The target was a cupin domain-containing protein from Alphaproteobacteria.

Target sequence: MIPSSPGMIVEARGMTEGVKDASALYEVERRAQYGARPGFRITELQISPSQKVPWHYHSNIQDTFYVVEGTLRIFLQQPKEEVRLVRGQTFSVPPKRPHLVTNGGDTSAVFLVLQGIGDYDFVPLT

Starting binder sequence: MKKKKKKKKRKKLKPQLEALRIFIKFLAKSTGDEGEKESAKYIADYAKKHGLVKILLHLIKLIKKLAIHNPAALKFVRELKKLLKK

Folding the sequences together gives this model.
């Protein structure tokens, strides 16, 4: 049980409550954002086999992933789930559900993140 | 053979990625005006030439479903869908 502090590091580490621009929080091969106005927010990401969008959640918006090239492996919590997406497939993550987006193959993955209406933030877990 | 293939171009997009980026760019800028018919035709022609019609139709359906809500963008998407369906 706990101890007051340790391990948890908890929230202490994720204490950046949520940021409006997550581009500095992880590396990608290429990023482009199209349309950032109410009800229209789409981001294109390209990640190498070793790059990832780290564990995070969004407080208010739903993510939907659409794979354009390559493969994604998405790990989720609440509940635990692992999803693999190939070209043309989609998966949606509701607000507040933690998820980790990784490359599921040996070549670059290109995908869209389509985001719904709501105030955007990015809340990292680690 | 090893030496002479320095294809130096850093990275270039395959036609399907280029068409997708063009489509998304026009979608994001849609205002519902006249220039958008020409843009929709350009994208439709490009998609037909490169075998991207089914991918774009799927993406259009997804955009409508996901509550990305912009009247002008939806108008552009409707025009493009008509052109893609022959």
């Amino acid at each position: 049980m706990i101890p007051s502090s340790p391990g948890m590091i908890v929230e202490a580490r994720g204490m950046t409550e949520g940021v409006k621009d997550a581009s500095a929080l992880y590396e990608v091969e290429r990023r482009a954002q199209y349309g950032a106005r109410p009800g229209f927010r789409i981001t294109e990401l390209q990640i190498s086999p070793s790059q990832k969008v780290p564990w995070h959640y969004h407080s208010n918006i739903q993510d939907t992933f659409y794979v354009v090239e390559g493969t994604l492996r998405i790990f989720l919590q609440q509940p635990k789930e692992e999803v693999r997406l190939v070209r043309g497939q989609t998966f949606s993550v509701p607000p507040k559900r933690p998820h980790l987006v990784t490359n599921g193959g040996d070549t670059s993955a290109v995908f869209l993140v389509l985001q719904g209406i709501g105030d955007y933030d990015f809340v990292p877990l680690t | 053979m090893k030496k002479k293939k320095k294809k130096k171009k850093r990275k270039k997009l395959k036609p399907q990625l280029e068409a997708l980026r063009i489509f998304i760019k026009f979608l994001a800028k849609s205002t519902g005006d006249e220039g958008e018919k020409e843009s929709a035709k350009y994208i439709a022609d490009y998609a037909k030439k490169h075998g991207l019609v089914k991918i774009l139709l799927h993406l259009i359906k997804l955009i409508k479903k996901l509550a990305i809500h912009n009247p002008a963008a939806l108008k552009f998407v409707r025009e493009l869908k008509k052109l893609l369906k022959k």

All structures and effects on binding here were computed predictions, plausible perhaps, but never measured.

The first variant, Q16S/R21E/A28E, was less likely to bind, by the model, and could not be placed reliably on the target. The binder's Arg21, in helix 1, had formed a salt bridge with target Glu44, which a glutamate would presumably repel, though the other substitutions may also have mattered.

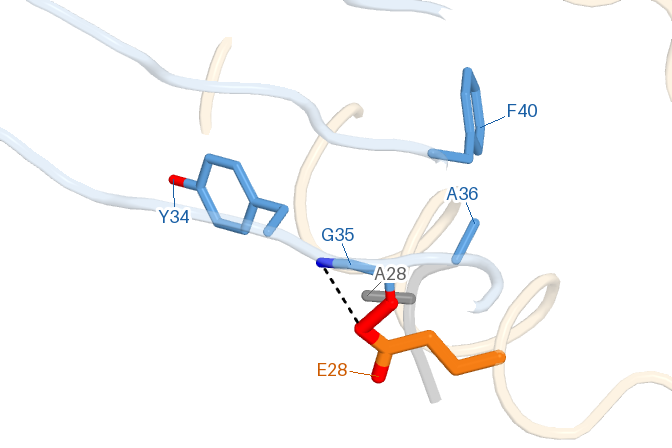
A28E near target Tyr34 and Phe40, with the old side chain gray, the new one orange and target residues blue. Only one of the repeated predictions is pictured each time, with dashes for its possible hydrogen bonds; the text follows the consensus of the predictions, so the two can differ.

L59A lowered the predicted chance of binding and left the pose uncertain. Leu59, in binder helix 3, had rested against target Tyr66 and Leu112, and alanine was probably too short to cover that hydrophobic surface.

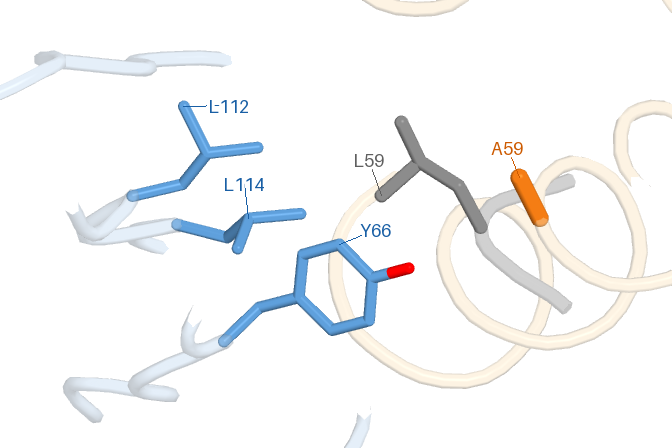
L59A with target Tyr66, Leu112 and Leu114.

With R21H/S30E/I55F, the model judged binding less likely and found no dependable arrangement. The binder's Arg21 had paired with target Glu44, Ser30 had hydrogen-bonded through its backbone to target Arg37, and Ile55 had grazed target Tyr66. Replacing arginine with the shorter, mostly neutral histidine was one possible cause.

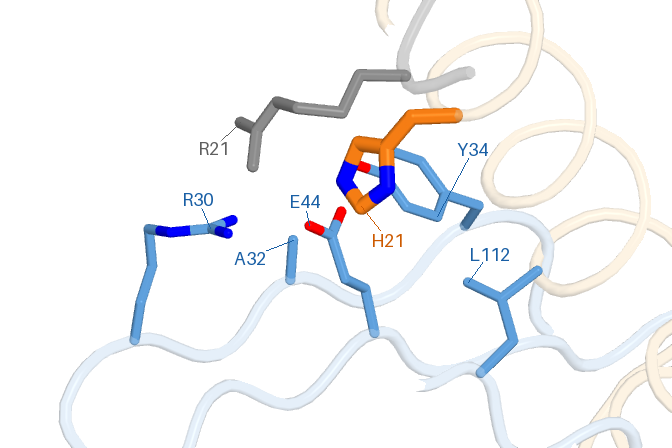
R21H, overlaid on the earlier pose, with target Arg30, Tyr34 and Glu44.

I68K was also less likely to bind, by the model, with no trustworthy pose. The binder's Ile68, in the loop after helix 3, had made no steady contact, so lost contacts did not explain the result.

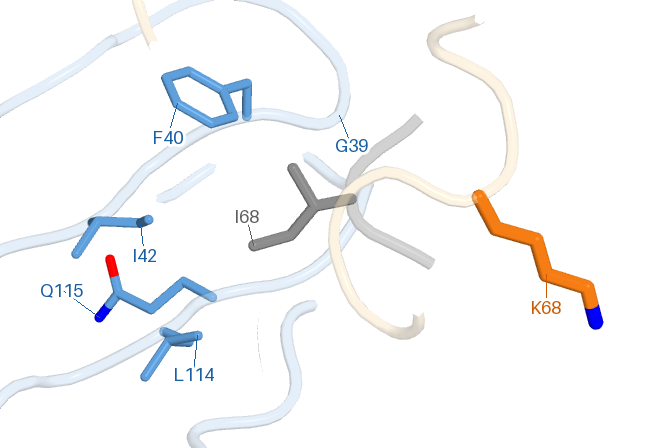
I68K, overlaid on the earlier pose, with target Phe40, Ile42 and Leu114.

R21E/L59W/A67P reduced the modelled likelihood of binding, and its placement was again unclear. It reversed the charge facing target Glu44, put a bulky ring against target Tyr66 and Leu112, and added proline at a loop position with no steady contact. Any of these could have been responsible.

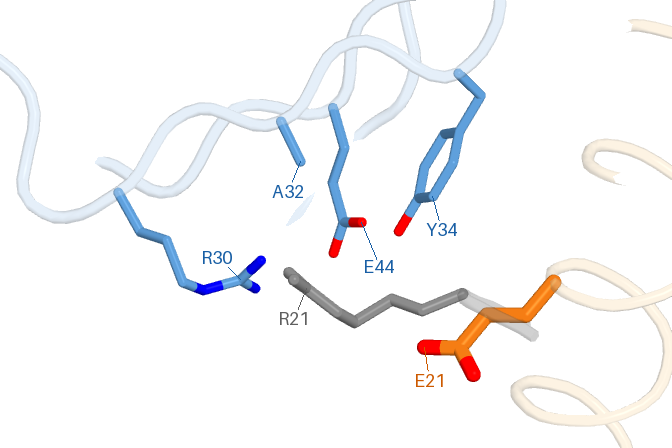
R21E with target Arg30, Tyr34 and Glu44.

L66T/A67Q was more likely to bind, by the model, and replaced the starting design as the baseline. At the end of binder helix 3, Thr66 only brushed target Thr64, Leu114 and Gly116, whereas leucine had lain firmly against the first two. Gln67 came just within reach of target Gly39 and Gly116, and the binder's Ala73 met target Phe40. The smaller residue at 66 may have let the loop settle closer.

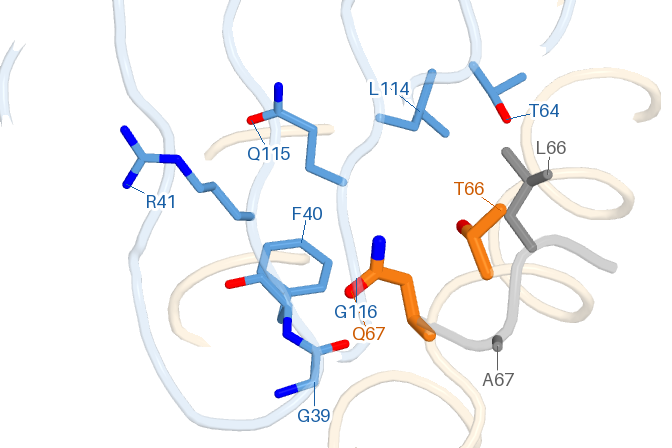
L66T and A67Q with target Gly39, Thr64, Leu114 and Gly116.

I55R made binding far more likely in the model and was carried forward. Isoleucine, in binder helix 3, had hardly reached target Tyr66. Arginine hydrogen-bonded to the backbone of target Val68 and lay against target Arg87 despite their like charges, so its length and hydrogen-bond donors seemed to suit this spot. Elsewhere, the binder's Gln67 and Ile68 gained hydrogen bonds to the target backbone at Arg41 and Gly39, while Ser30 and His69 lost contacts.

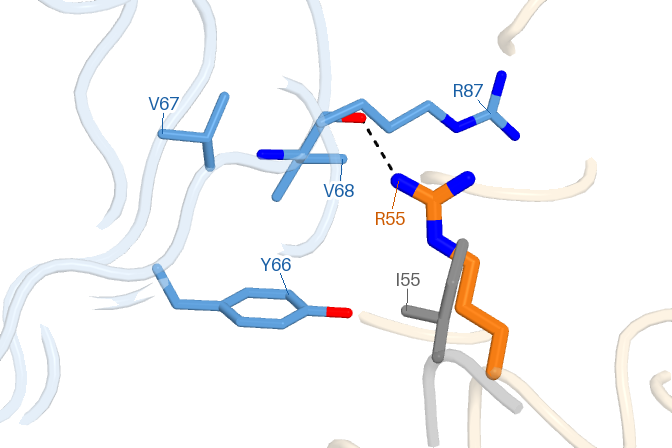
I55R with target Tyr66, Val68 and Arg87.

For L13I/I24L/H58F, the predicted chance of binding rose, and it became the baseline. The binder's Phe58 kept histidine's contact with target Tyr66 and added Thr90, plausibly a better hydrophobic fit. Leu24 touched target Tyr34, Ile42 and Leu112 as isoleucine had, and residue 13 lost its contact with target Glu69. No substitution could be credited alone.

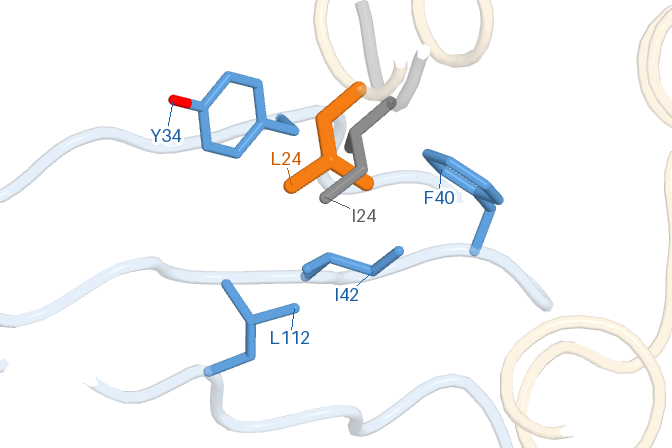
I24L with target Tyr34, Ile42 and Leu112.

Q67S left the modelled likelihood of binding about the same and was not kept. The binder's Gln67 had touched target Phe40 and Ile42 and hydrogen-bonded to the backbone of Arg41 and Gly116. Serine made a backbone-to-backbone bond with Phe40 instead, while binder Leu27 and Ser30 gained bonds to target Arg37, perhaps compensating.

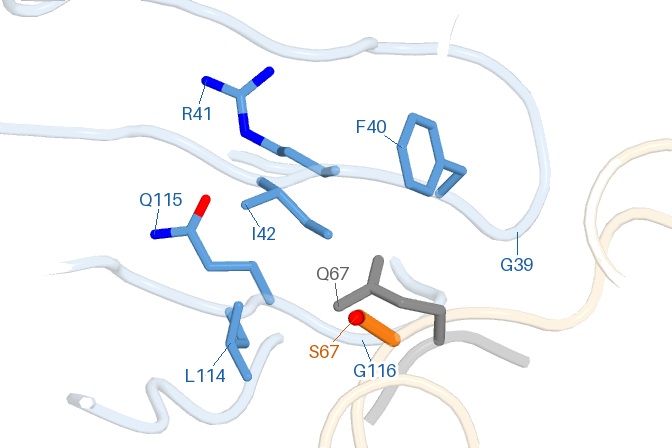
Q67S with target Phe40, Arg41, Ile42 and Gly116.

The model rated L27F/A28L less likely to bind. In binder helix 1, Phe27 met target Phe40 just as leucine had. Leu28 touched target Tyr34 and Gly35 but lost alanine's contact with Phe40 and its backbone hydrogen bond to Arg37. The added bulk may have held the helix away.

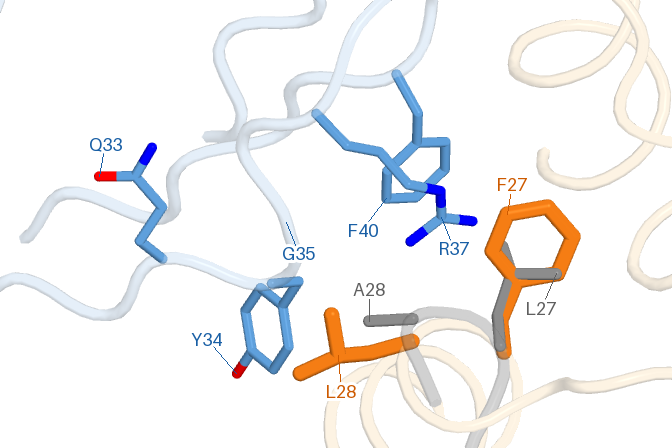
A28L and L27F with target Tyr34, Gly35, Arg37 and Phe40.

L20Q/F58V lowered the predicted likelihood of binding. The binder's Gln20 still lay against target Val68 and Leu112, but brought a polar amide to that greasy surface. Val58 scarcely reached target Tyr66 and lost Thr90. Both plausibly weakened hydrophobic packing.

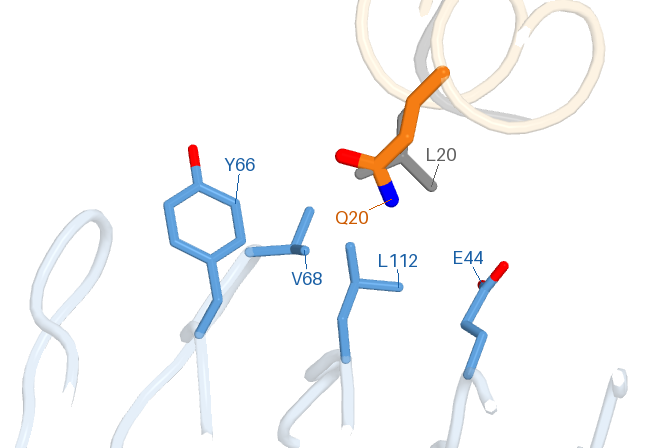
L20Q with target Tyr66, Val68 and Leu112.

A73Q was more likely to bind, by the model, and was adopted. Ala73, in binder helix 4, had no steady contact in the baseline. Glutamine hydrogen-bonded to target Arg37 and leaned on target Phe40, so its extra reach and polar tip probably accounted for the gain.

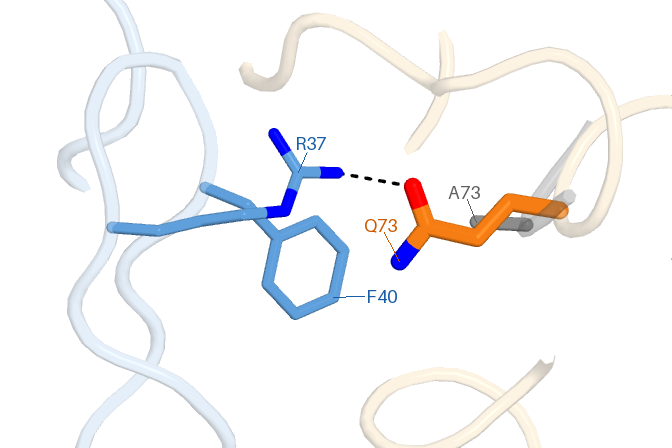
A73Q with target Arg37 and Phe40.

L24M made little difference to the predicted chance of binding, and the baseline stood. Methionine kept leucine's contacts with target Tyr34 and Ile42 but not Leu112, suggesting that this binder position tolerated differently shaped hydrophobic residues.

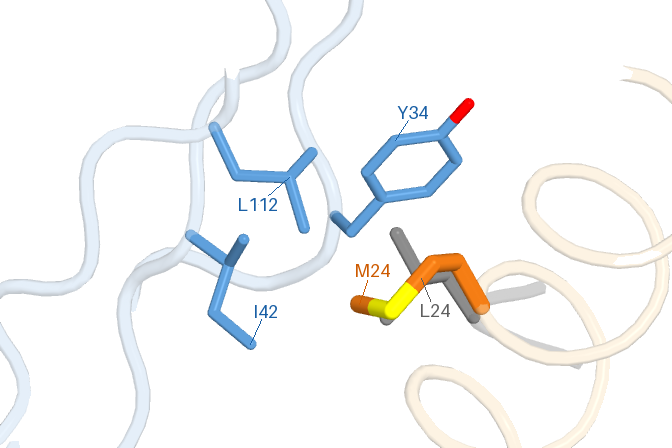
L24M with target Tyr34, Ile42 and Leu112.

With R21G, binding became less likely in the model. The binder lost its salt bridge to target Glu44 and its contact with target Arg30, and glycine only skimmed Tyr34. This single substitution supported a role for Arg21, although glycine may also have destabilized helix 1.

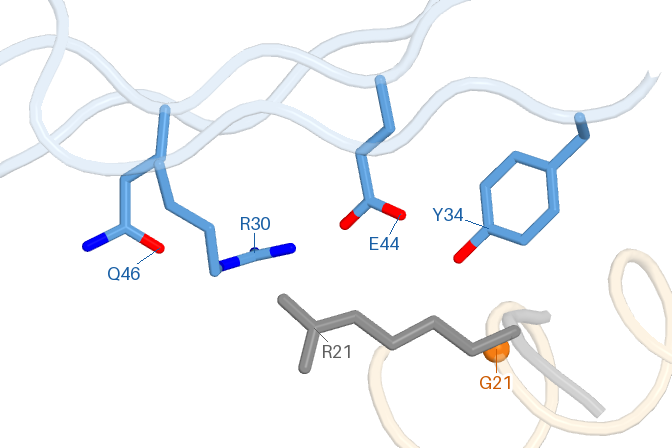
R21G with target Arg30, Tyr34 and Glu44.

Q16E/E38K/H69L raised the modelled chance of binding and became the baseline. The binder's Glu16 traded a hydrogen bond to the backbone of target Val68 for a salt bridge with target Arg87, possibly offsetting the nearby charge of binder Arg55. Leu69 settled against target Phe40, whereas histidine had only grazed Arg37. Residue 38 made no steady contact before or after, and the individual contributions remained unresolved.

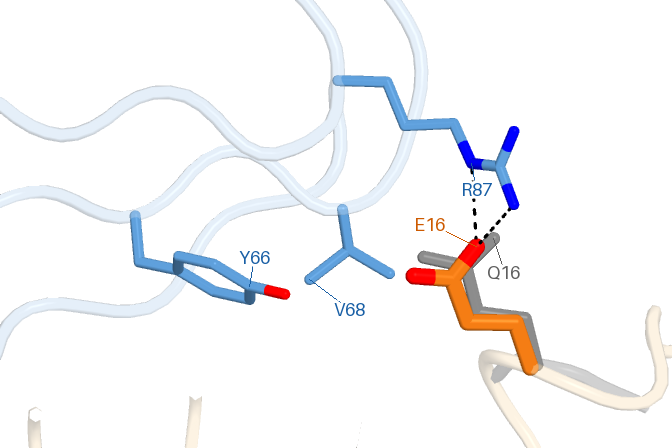
Q16E with target Tyr66, Val68 and Arg87.

R55P/L62F/I68L was far less likely to bind, by the model. Proline removed the binder's contact with target Arg87 and may have distorted helix 3. Phe62 kept leucine's contacts and added target Thr64. Leu68 moved to target Leu114, Gln115 and Gly116, giving up backbone hydrogen bonds with Arg37 and Gly39. The losses at binder positions 55 and 68 were both plausible causes.

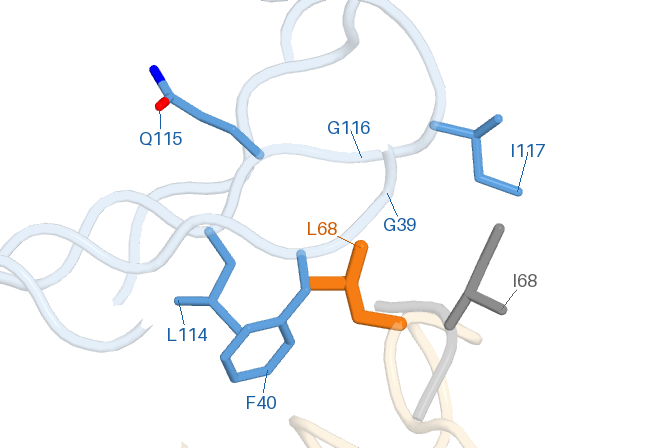
I68L with target Gly39, Leu114, Gln115 and Gly116.

R10K/Q67I/I68E was about as likely to bind as the baseline, by the model, and was set aside. The binder's Ile67 lost glutamine's hydrogen bond to target Arg41 but added contacts with Leu114 and Gln115. Glu68 preserved the backbone bonds with target Arg37 and Gly39, which may have mattered more than its side chain. Residue 10 stayed off the interface.

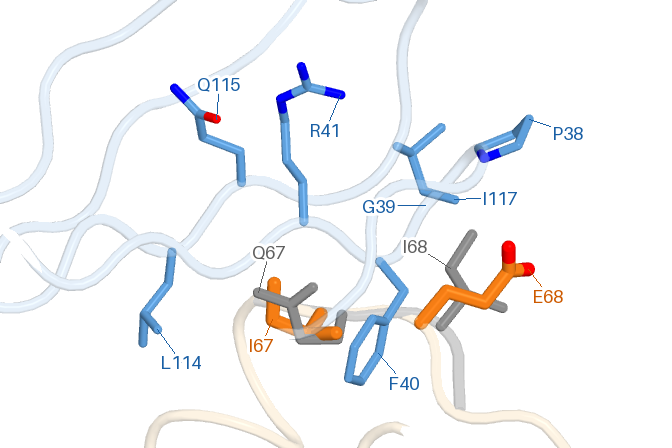
Q67I and I68E with target Gly39, Phe40, Arg41 and Leu114.

R55T/Q67I sharply reduced the predicted chance of binding. The pose shifted, and neither new residue held a steady contact, giving up target Arg87 at one site and Phe40, Arg41 and Ile42 at the other. Since Q67I had been tolerated in the previous combination, losing the binder's Arg55 was the likelier cause.

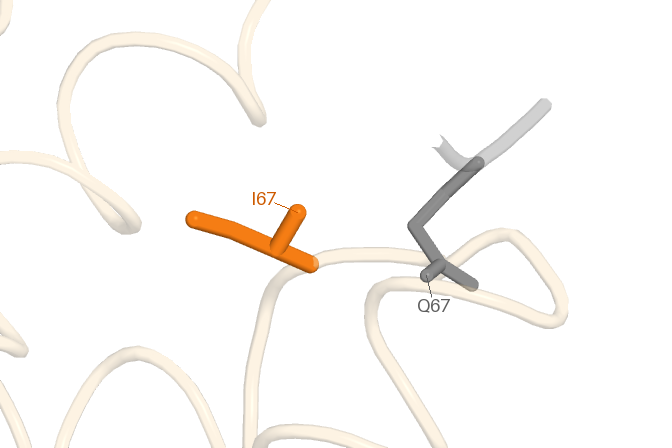
Q67I, with the old binder overlaid on the new pose and no target residue close enough to draw.

K14N/K65R left binding about equally likely in the model and was not retained. The binder's Asn14 hydrogen-bonded to target Glu69, which lysine had only brushed, and residue 65 still just reached target Ile117. These sites appeared peripheral.

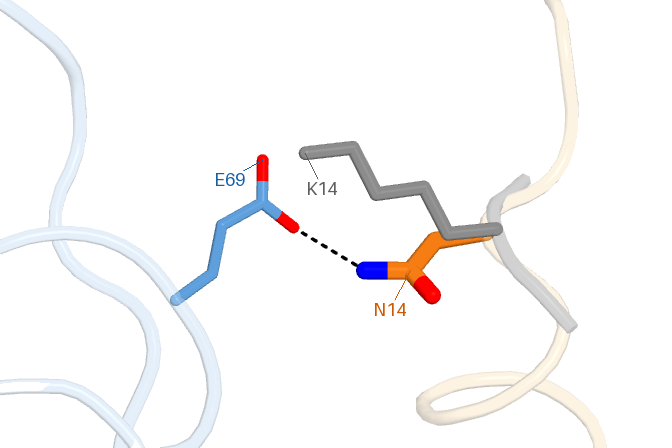
K14N with target Glu69.

The best design was therefore the baseline reached with Q16E/E38K/H69L. By the model, it was far more likely to bind than the starting design, and its interface was confidently predicted.

Final binder sequence: MKKKKKKKKRKKIKPELEALRIFLKFLAKSTGDEGEKKSAKYIADYAKKHGLVKRLLFLIKLIKKTQILNPAQLKFVRELKKLLKK

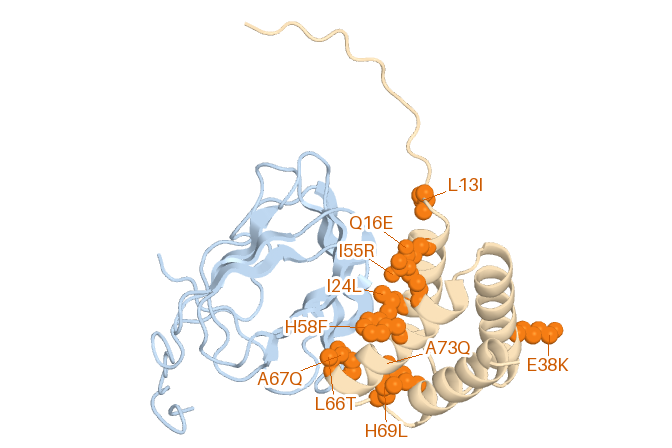
The final complex, with the target pale blue, the binder pale orange and side chains that differed from the start as orange spheres.

Overall, the predictions favored hydrophobic side chains over the target's strands: binder Leu20 and Leu24 across target Val68, Leu112, Tyr34 and Ile42, and binder Phe58, Leu59 and Leu62 around target Tyr66. Target Phe40 drew in binder Leu27 and Leu69, while binder residues 66 to 68 hydrogen-bonded to the target backbone at Gly116, Arg41 and Gly39.

Around that core, the model preferred long polar side chains: binder Arg55 and Glu16 beside target Arg87, Arg21 against target Glu44, and Gln73 reaching target Arg37. It disfavored shortening Leu59, putting lysine at 68, and every variant that replaced Arg21 or Arg55. On the weaker evidence of combined substitutions, it also argued against bulk at binder positions 27 and 28, a polar residue at 20 and a small one at 58.